# Swapping nanobody side chains against a ThiamineS protein

This nanobody covers a patch of strands and loops on a ThiamineS protein from Verrucomicrobiota. The surface mixes hydrophobic and charged side chains, with a run of acidic residues leading into a tyrosine.

Target sequence: MQVKLLAFAQARDQLGWPERMVDCEPGETPRAILARVLPGARLETWRVAVDEEYHSWDGPIGNAREIALIPPVSGG

Starting nanobody: QLQLVESGGGLVQAGGSMRLSCAASRNISDDSVGWHRQAPGKQRELVAKILLDRTRYADSVKGRFTISRDNTKNTVYLQMNSLKVEDTAVYYCAAVLMYTATRYWGQGTQVTVSS

Computed backbone of the complex, before any changes:
């Protein structure tokens, strides 16, 4: 399924894009998805949200429409 | 620990409006906050969520309900317009913390829509 991967705040500058479409399965976790879509990205201190709610890095995304990457400094 | 207190529920006629409030015991501006509801004999269901400046709604309430946030008051609101009898439920506020992903629930507020 197609899921929108969103870059919040200064993440846009660090990643070089505000959003991307990625192909995901409901059983995948944010950790697994981002490891394959953003190889080498250092996201250890970041948070992830699924459909406007903070989500575990290791919880399945289900029928998500959006995955947001939120850097440790909240939107400024 | 985070405490959430809902208020603003009560009895309202169908077609009417009502605003619910969820007051937090501390700053929740960076947390995701949502409203859920549970009608008798049914499972609790999502109504609306807010994270920063983004919102999401259940299909059954789109165009009728609006979630909003006042960070100076540590309060999240649910404006409910064009109420229907099927909107009758206990409404719960929930917050999911940014850094721990821990979920906290309020005690709920009853909304009753009469025909």
């Amino acid at each position: 399924m197609q899921v929108k991967l969103l870059a919040f705040a200064q993440a846009r500058d660090q990643l070089g894009w505000p959003e991307r479409m990625v192909d995901c399965e409901p059983g995948e976790t944010p950790r697994a998805i981002l490891a394959r879509v953003l190889p080498g990205a250092r996201l250890e201190t970041w948070r992830v949200a699924v459909d406007e709610e903070y989500h575990s890095w290791d919880g399945p995304i289900g029928n998500a429409r959006e995955i947001a990457l939120i850097p440790p400094v909240s939107g400024g | 620990q985070l405490q959430l207190v809902e208020s603003g529920g009560g009895l309202v006629q169908a077609g009417g409006s009502m605003r619910l409030s969820c007051a937090a015991s501390r700053n929740i501006s960076d947390d995701s906050v949502g409203w859920h509801r549970q009608a008798p004999g049914k499972q609790r269901e999502l109504v609306a969520k807010i994270l920063l400046d983004r919102t999401r709604y259940a299909d059954s309430v789109k165009g009728r309900f609006t979630i909003s946030r006042d960070n100076t008051k540590n309060t999240v609101y649910l404006q409910m317009n064009s109420l229907k009898v099927e909107d009758t439920a206990v409404y719960y506020c929930a917050a999911v913390l940014m850094y721990t992903a821990t979920r906290y629930w309020g005690q709920g507020t009853q909304v009753t829509v009469s025909s």

All structures and outcomes here come from computation, not from experiment. Each mutant is made from the template, the best design so far. Numbering is sequential along each chain and follows no antibody scheme.

## D30G

Binder Asp30, in CDR1, hydrogen bonds through its backbone to target Tyr54. What happens without its side chain?

The swap is predicted to be harmless, and the template stays as it is. Gly30 keeps the bond, which needs no side chain. Binder Lys49 also gains a salt bridge to target Glu53, with no net benefit.

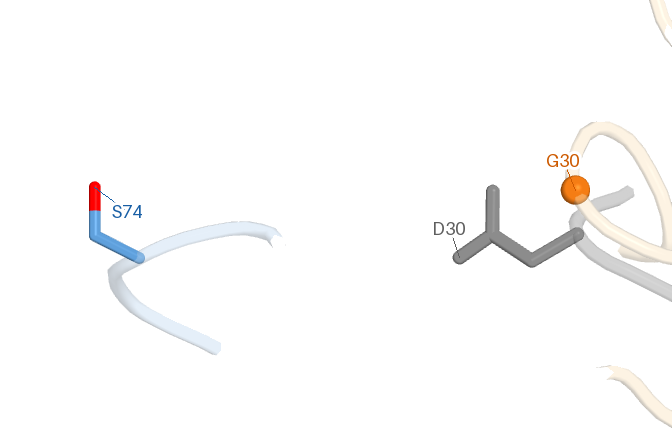
D30G near target Ser74, with the old side chain gray, the new residue orange and the target blue. These views use one predicted model apiece and draw its polar contacts as dashes; a bond that most other predictions lack is treated as absent in the text.

## Y99T

Does size matter at binder Tyr99, a CDR3 residue that only grazes target Arg47?

The mutant ranks about level and is not kept. Thr99 brushes the same arginine, suggesting that the ring adds little.

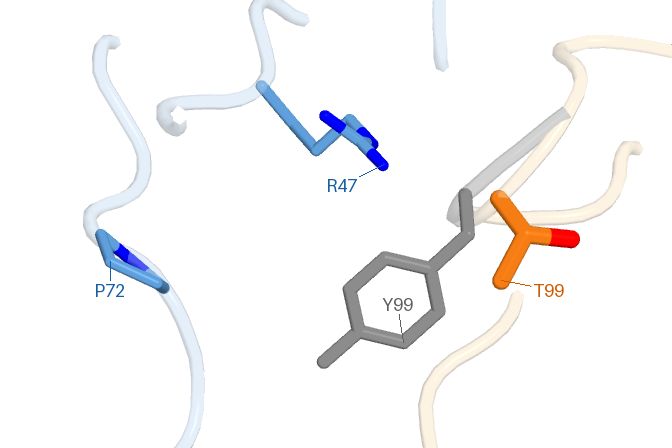
Y99T beside target Arg47 and Pro72.

## R56Y/R103Y

Binder Arg56 in CDR2 forms salt bridges with target Asp51 and Glu52, while binder Arg103 in CDR3 pairs with target Glu53. How do tyrosines compare?

The result is a predicted loss, and the arginines stay. The mutant cannot be placed reliably on the target. Removing two positive charges from beside an acidic loop is the likely cause, though their shares cannot be separated here.

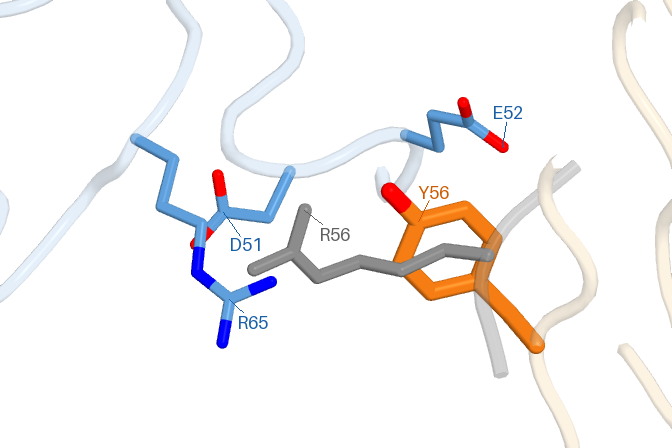
R56Y with target Asp51, Glu52 and Arg65.

## L51P

In CDR2, binder Leu51 rests against target Glu52 and Tyr54. What does proline do here?

It is predicted to be harmful, so leucine remains. No dependable binding arrangement emerges. Proline offers less packing surface and restricts the backbone, and either could unsettle CDR2.

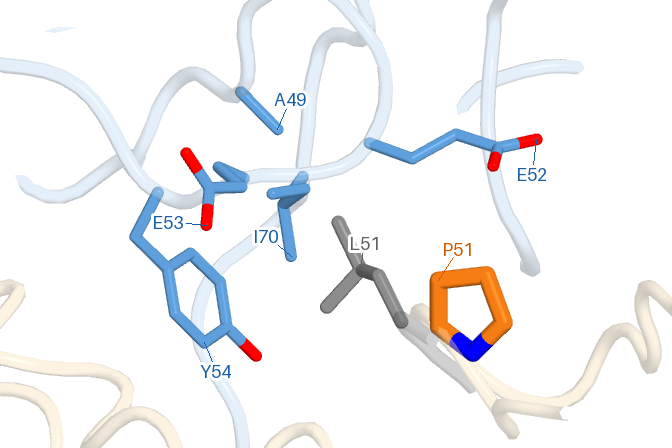
L51P among target Ala49, Glu52, Glu53, Tyr54 and Ile70.

## A101L

Binder Ala101 in CDR3 makes no consistent contact with the target. Does a longer side chain change anything?

Yes, the swap is predicted to be helpful, and it enters the template. Leu101 lies against target Tyr54, His55 and Ser56, probably burying surface that alanine cannot reach. The gain comes even though binder Arg54 now sits near the similarly charged target Lys4.

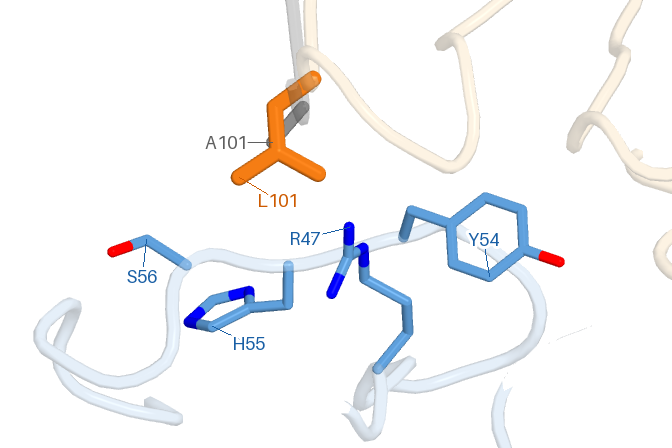
A101L with target Arg47, Tyr54, His55 and Ser56.

## L52F

Binder Leu52, in CDR2, leans on target Phe8. How does an aromatic ring fare in its place?

This mutant ranks far lower and is set aside. Its position on the target is uncertain. The rigid ring may be hard to accommodate in this particular template.

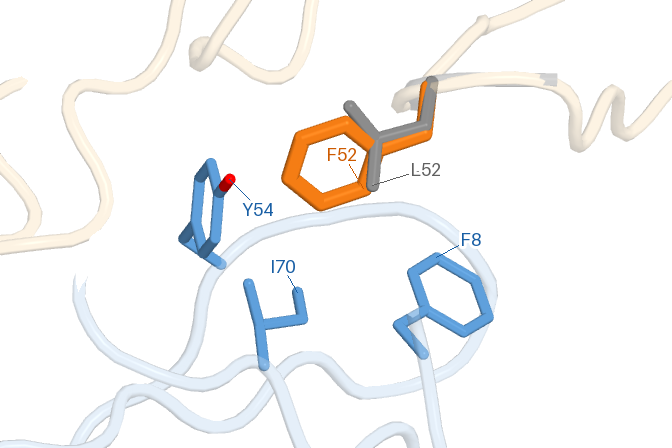
L52F laid onto the earlier design's pose, with target Phe8, Tyr54 and Ile70.

## T100D

What comes of a negative charge at binder Thr100, a CDR3 position with no lasting target contact?

It brings a predicted gain, and Asp100 joins Leu101 in the template. The aspartate has no regular partner on the target either, so the contacts do not explain the improvement.

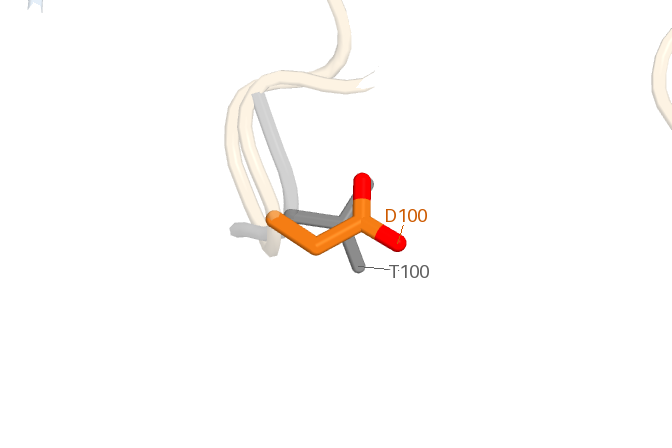
T100D, with no target residue near enough to draw.

## L97V

Binder Leu97 in CDR3 only skims target Tyr54. Does shortening it to valine matter?

The swap is predicted to be very damaging, and leucine stays. No convincing complex forms in the model. So faint a contact hardly explains this, but leucine may support the shape of CDR3.

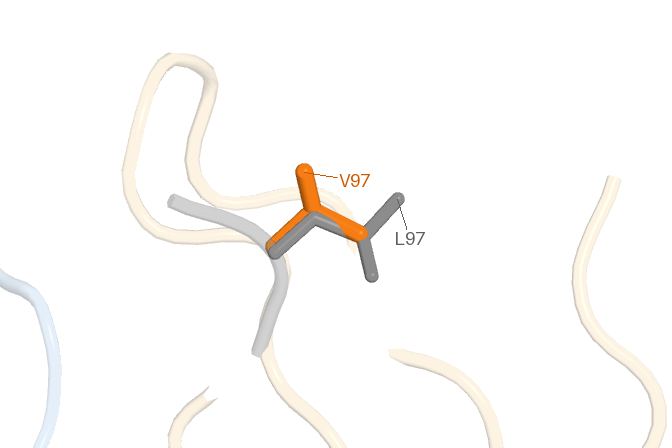
L97V laid onto the earlier design's pose, with no target residue in drawing range.

## V33M/L52F

Binder Val33 in CDR1 has no stable contact with the target, while binder Leu52 meets target Phe8. What if methionine and phenylalanine arrive together?

The pair is predicted to be advantageous, and both are carried forward. Phe52 touches target Phe8 and Ile70, while Met33 makes no consistent target contact.

Phenylalanine alone ranked far lower, so context seems decisive. Met33 might help seat the ring, but it is never tested alone, and the template has also acquired Asp100 in the meantime.

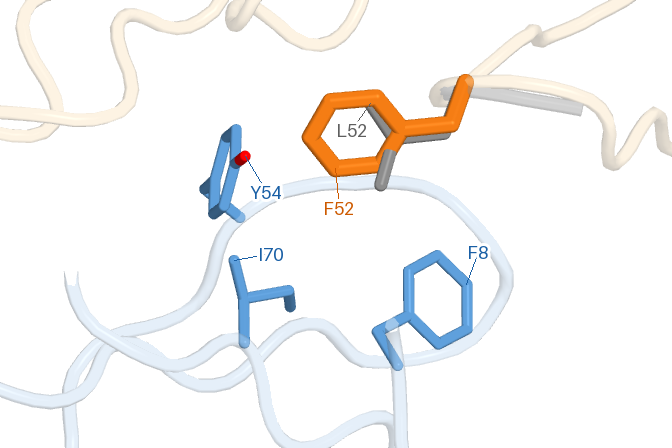
L52F in the double mutant, with target Phe8, Tyr54 and Ile70.

## R54H

Binder Arg54 in CDR2 lies across target Leu6 and Phe8, close to Lys4, and forms salt bridges with target Glu52 and Glu66. How does histidine do here?

A large predicted loss leaves the template unchanged. His54 touches and hydrogen bonds to target Lys4. Elsewhere, binder Leu51 reaches target Phe8, and binder Val96 leaves target Tyr54. Short and mostly neutral, histidine apparently cannot replace arginine's salt bridges and packing.

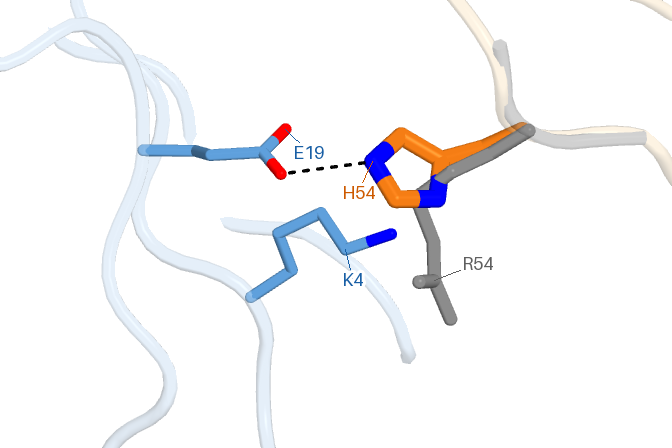
R54H with target Lys4 and Glu19, the old binder laid onto the new pose.

## D31Y/R103H

Binder Asp31 in CDR1 lightly brushes target Tyr54, and binder Arg103 pairs with target Glu53. What follows from swapping both?

The mutant ranks far lower, and neither swap is kept. Its placement is unresolved. Loss of the salt bridge is a plausible cause, although the new tyrosine could also be responsible.

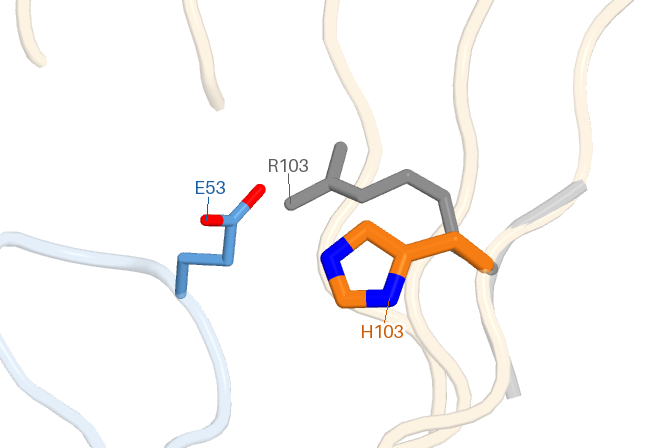
R103H laid onto the earlier design's pose, beside target Glu53.

## R56Y

Binder Arg56 now bridges to target Asp51, Glu52 and Glu66, with the target's positive Arg65 nearby. What does tyrosine do as a single swap?

It is predicted to be strongly harmful, so arginine stays. The model finds no reliable fit. Three acidic partners probably outweigh any repulsion from target Arg65, and a neutral ring cannot form those salt bridges.

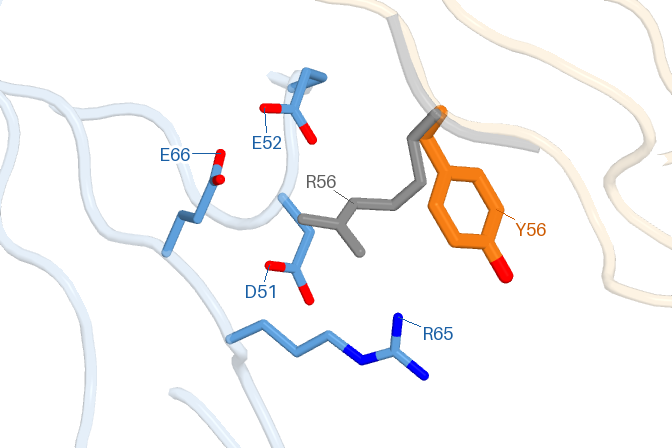
R56Y laid onto the earlier design's pose, with target Asp51, Glu52, Arg65 and Glu66.

## R54V

Binder Arg54 meets both hydrophobic target residues, Leu6 and Phe8, and acidic ones, Glu52 and Glu66. Does a purely hydrophobic side chain suit this spot?

Valine produces a steep predicted loss and is dropped. There is no trustworthy complex to inspect, but together with histidine it suggests that the position needs length, positive charge or both.

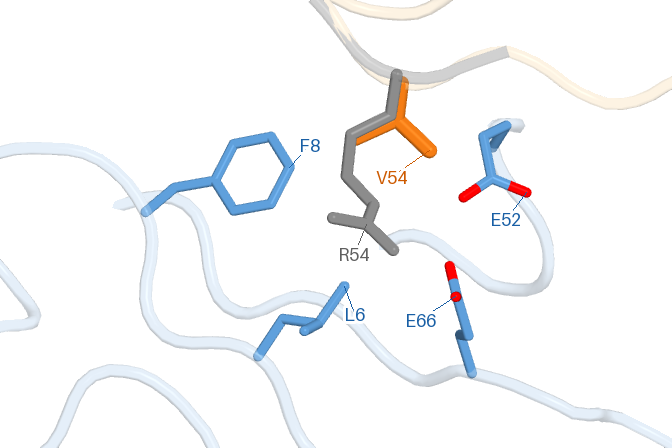
R54V laid onto the earlier design's pose, with target Leu6, Phe8, Glu52 and Glu66.

## F52T

Binder Phe52 sits against target Phe8 and Ile70. Where does a threonine mutant rank?

It ranks far lower, and the template keeps its ring. The new contacts are uncertain, but threonine is probably too small and polar to cover this hydrophobic patch.

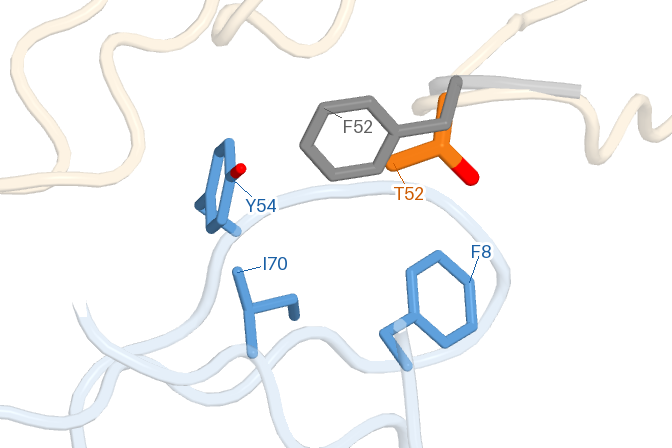
F52T laid onto the earlier design's pose, with target Phe8, Tyr54 and Ile70.

## K49D

Binder Lys49 in CDR2 hydrogen bonds to the backbone of target Asp51 and lies along target Glu53. What does reversing its charge do?

The reversal is predicted to be highly damaging, and lysine remains. The mutant settles into no clear position. Aspartate cannot donate that hydrogen bond and is likely repelled by the acidic loop.

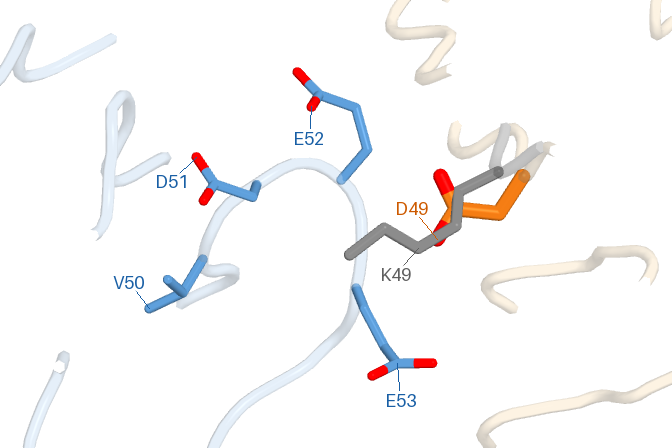
K49D laid onto the earlier design's pose, with target Val50, Asp51, Glu52 and Glu53.

## M98E/L101H

Binder Met98 in CDR3 makes a backbone hydrogen bond to target Arg47 and contacts target Arg47, Tyr54 and Val73. Binder Leu101 covers target Tyr54, His55 and Ser56. How do polar replacements fare?

Together they give a large predicted loss and are not adopted. His101 keeps leucine's partners, while Glu98 loses the hydrogen bond and the contact with target Val73. Binder Ser32 also stops packing against target Tyr54.

New contacts appear too: a salt bridge from binder Lys49 to target Glu53, and binder Tyr99 against target Arg47. Poorer hydrophobic packing may outweigh them, but neither swap can be singled out.

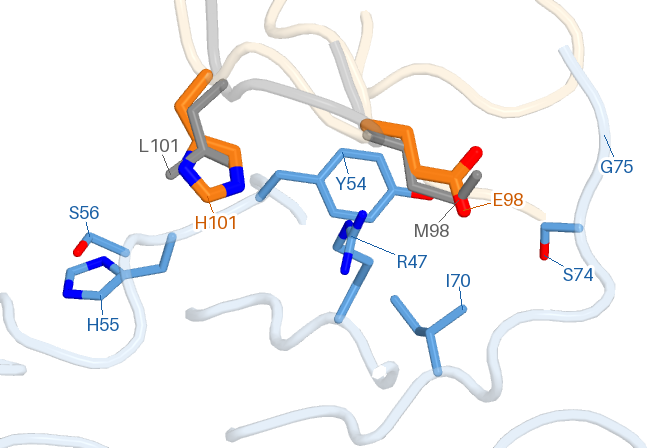
M98E/L101H with nearby target residues, including Arg47, Tyr54, His55 and Ser56.

## What this target wants from a binder

The best design carries V33M/L52F/T100D/A101L. It ranks far higher than the start, and its interface is predicted with moderate confidence.

Final nanobody: QLQLVESGGGLVQAGGSMRLSCAASRNISDDSMGWHRQAPGKQRELVAKILFDRTRYADSVKGRFTISRDNTKNTVYLQMNSLKVEDTAVYYCAAVLMYDLTRYWGQGTQVTVSS

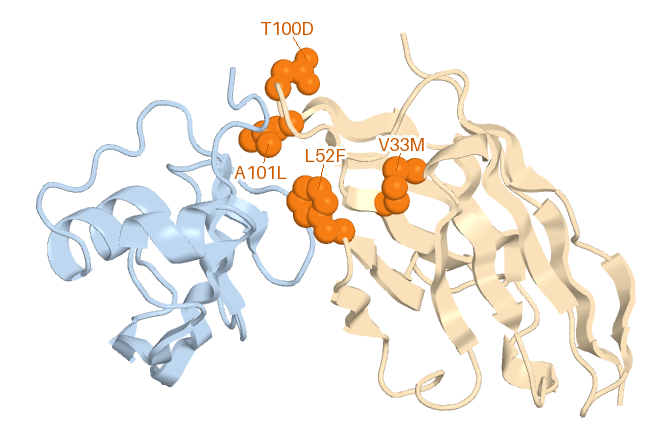
The whole final complex, with the target pale blue, the binder pale orange and the changed side chains as orange spheres.

The predictions favor long, positive side chains facing the target's Asp51, Glu52, Glu53 and Glu66. Single swaps support this for binder Lys49, Arg54 and Arg56. Binder Arg103 fits the pattern, though it changes only alongside other residues.

They also favor hydrophobic packing around those charges. Binder Leu51, Val96, Met98 and Leu101 gather around target Tyr54, which also hydrogen bonds with binder Ser32 and the backbone of Asp30. Binder Phe52 covers target Phe8 and Ile70, but is favored only in a design that also has Met33 and Asp100.

Binder positions 30 and 99 tolerate the smaller residues tried. The changes to avoid are neutral or acidic replacements for the basic residues, proline at 51, a small polar residue at 52, and polar residues at 98 and 101 together. The predictions also favor keeping binder Leu97 and Asp100, a reminder that a residue can matter with little or no target contact.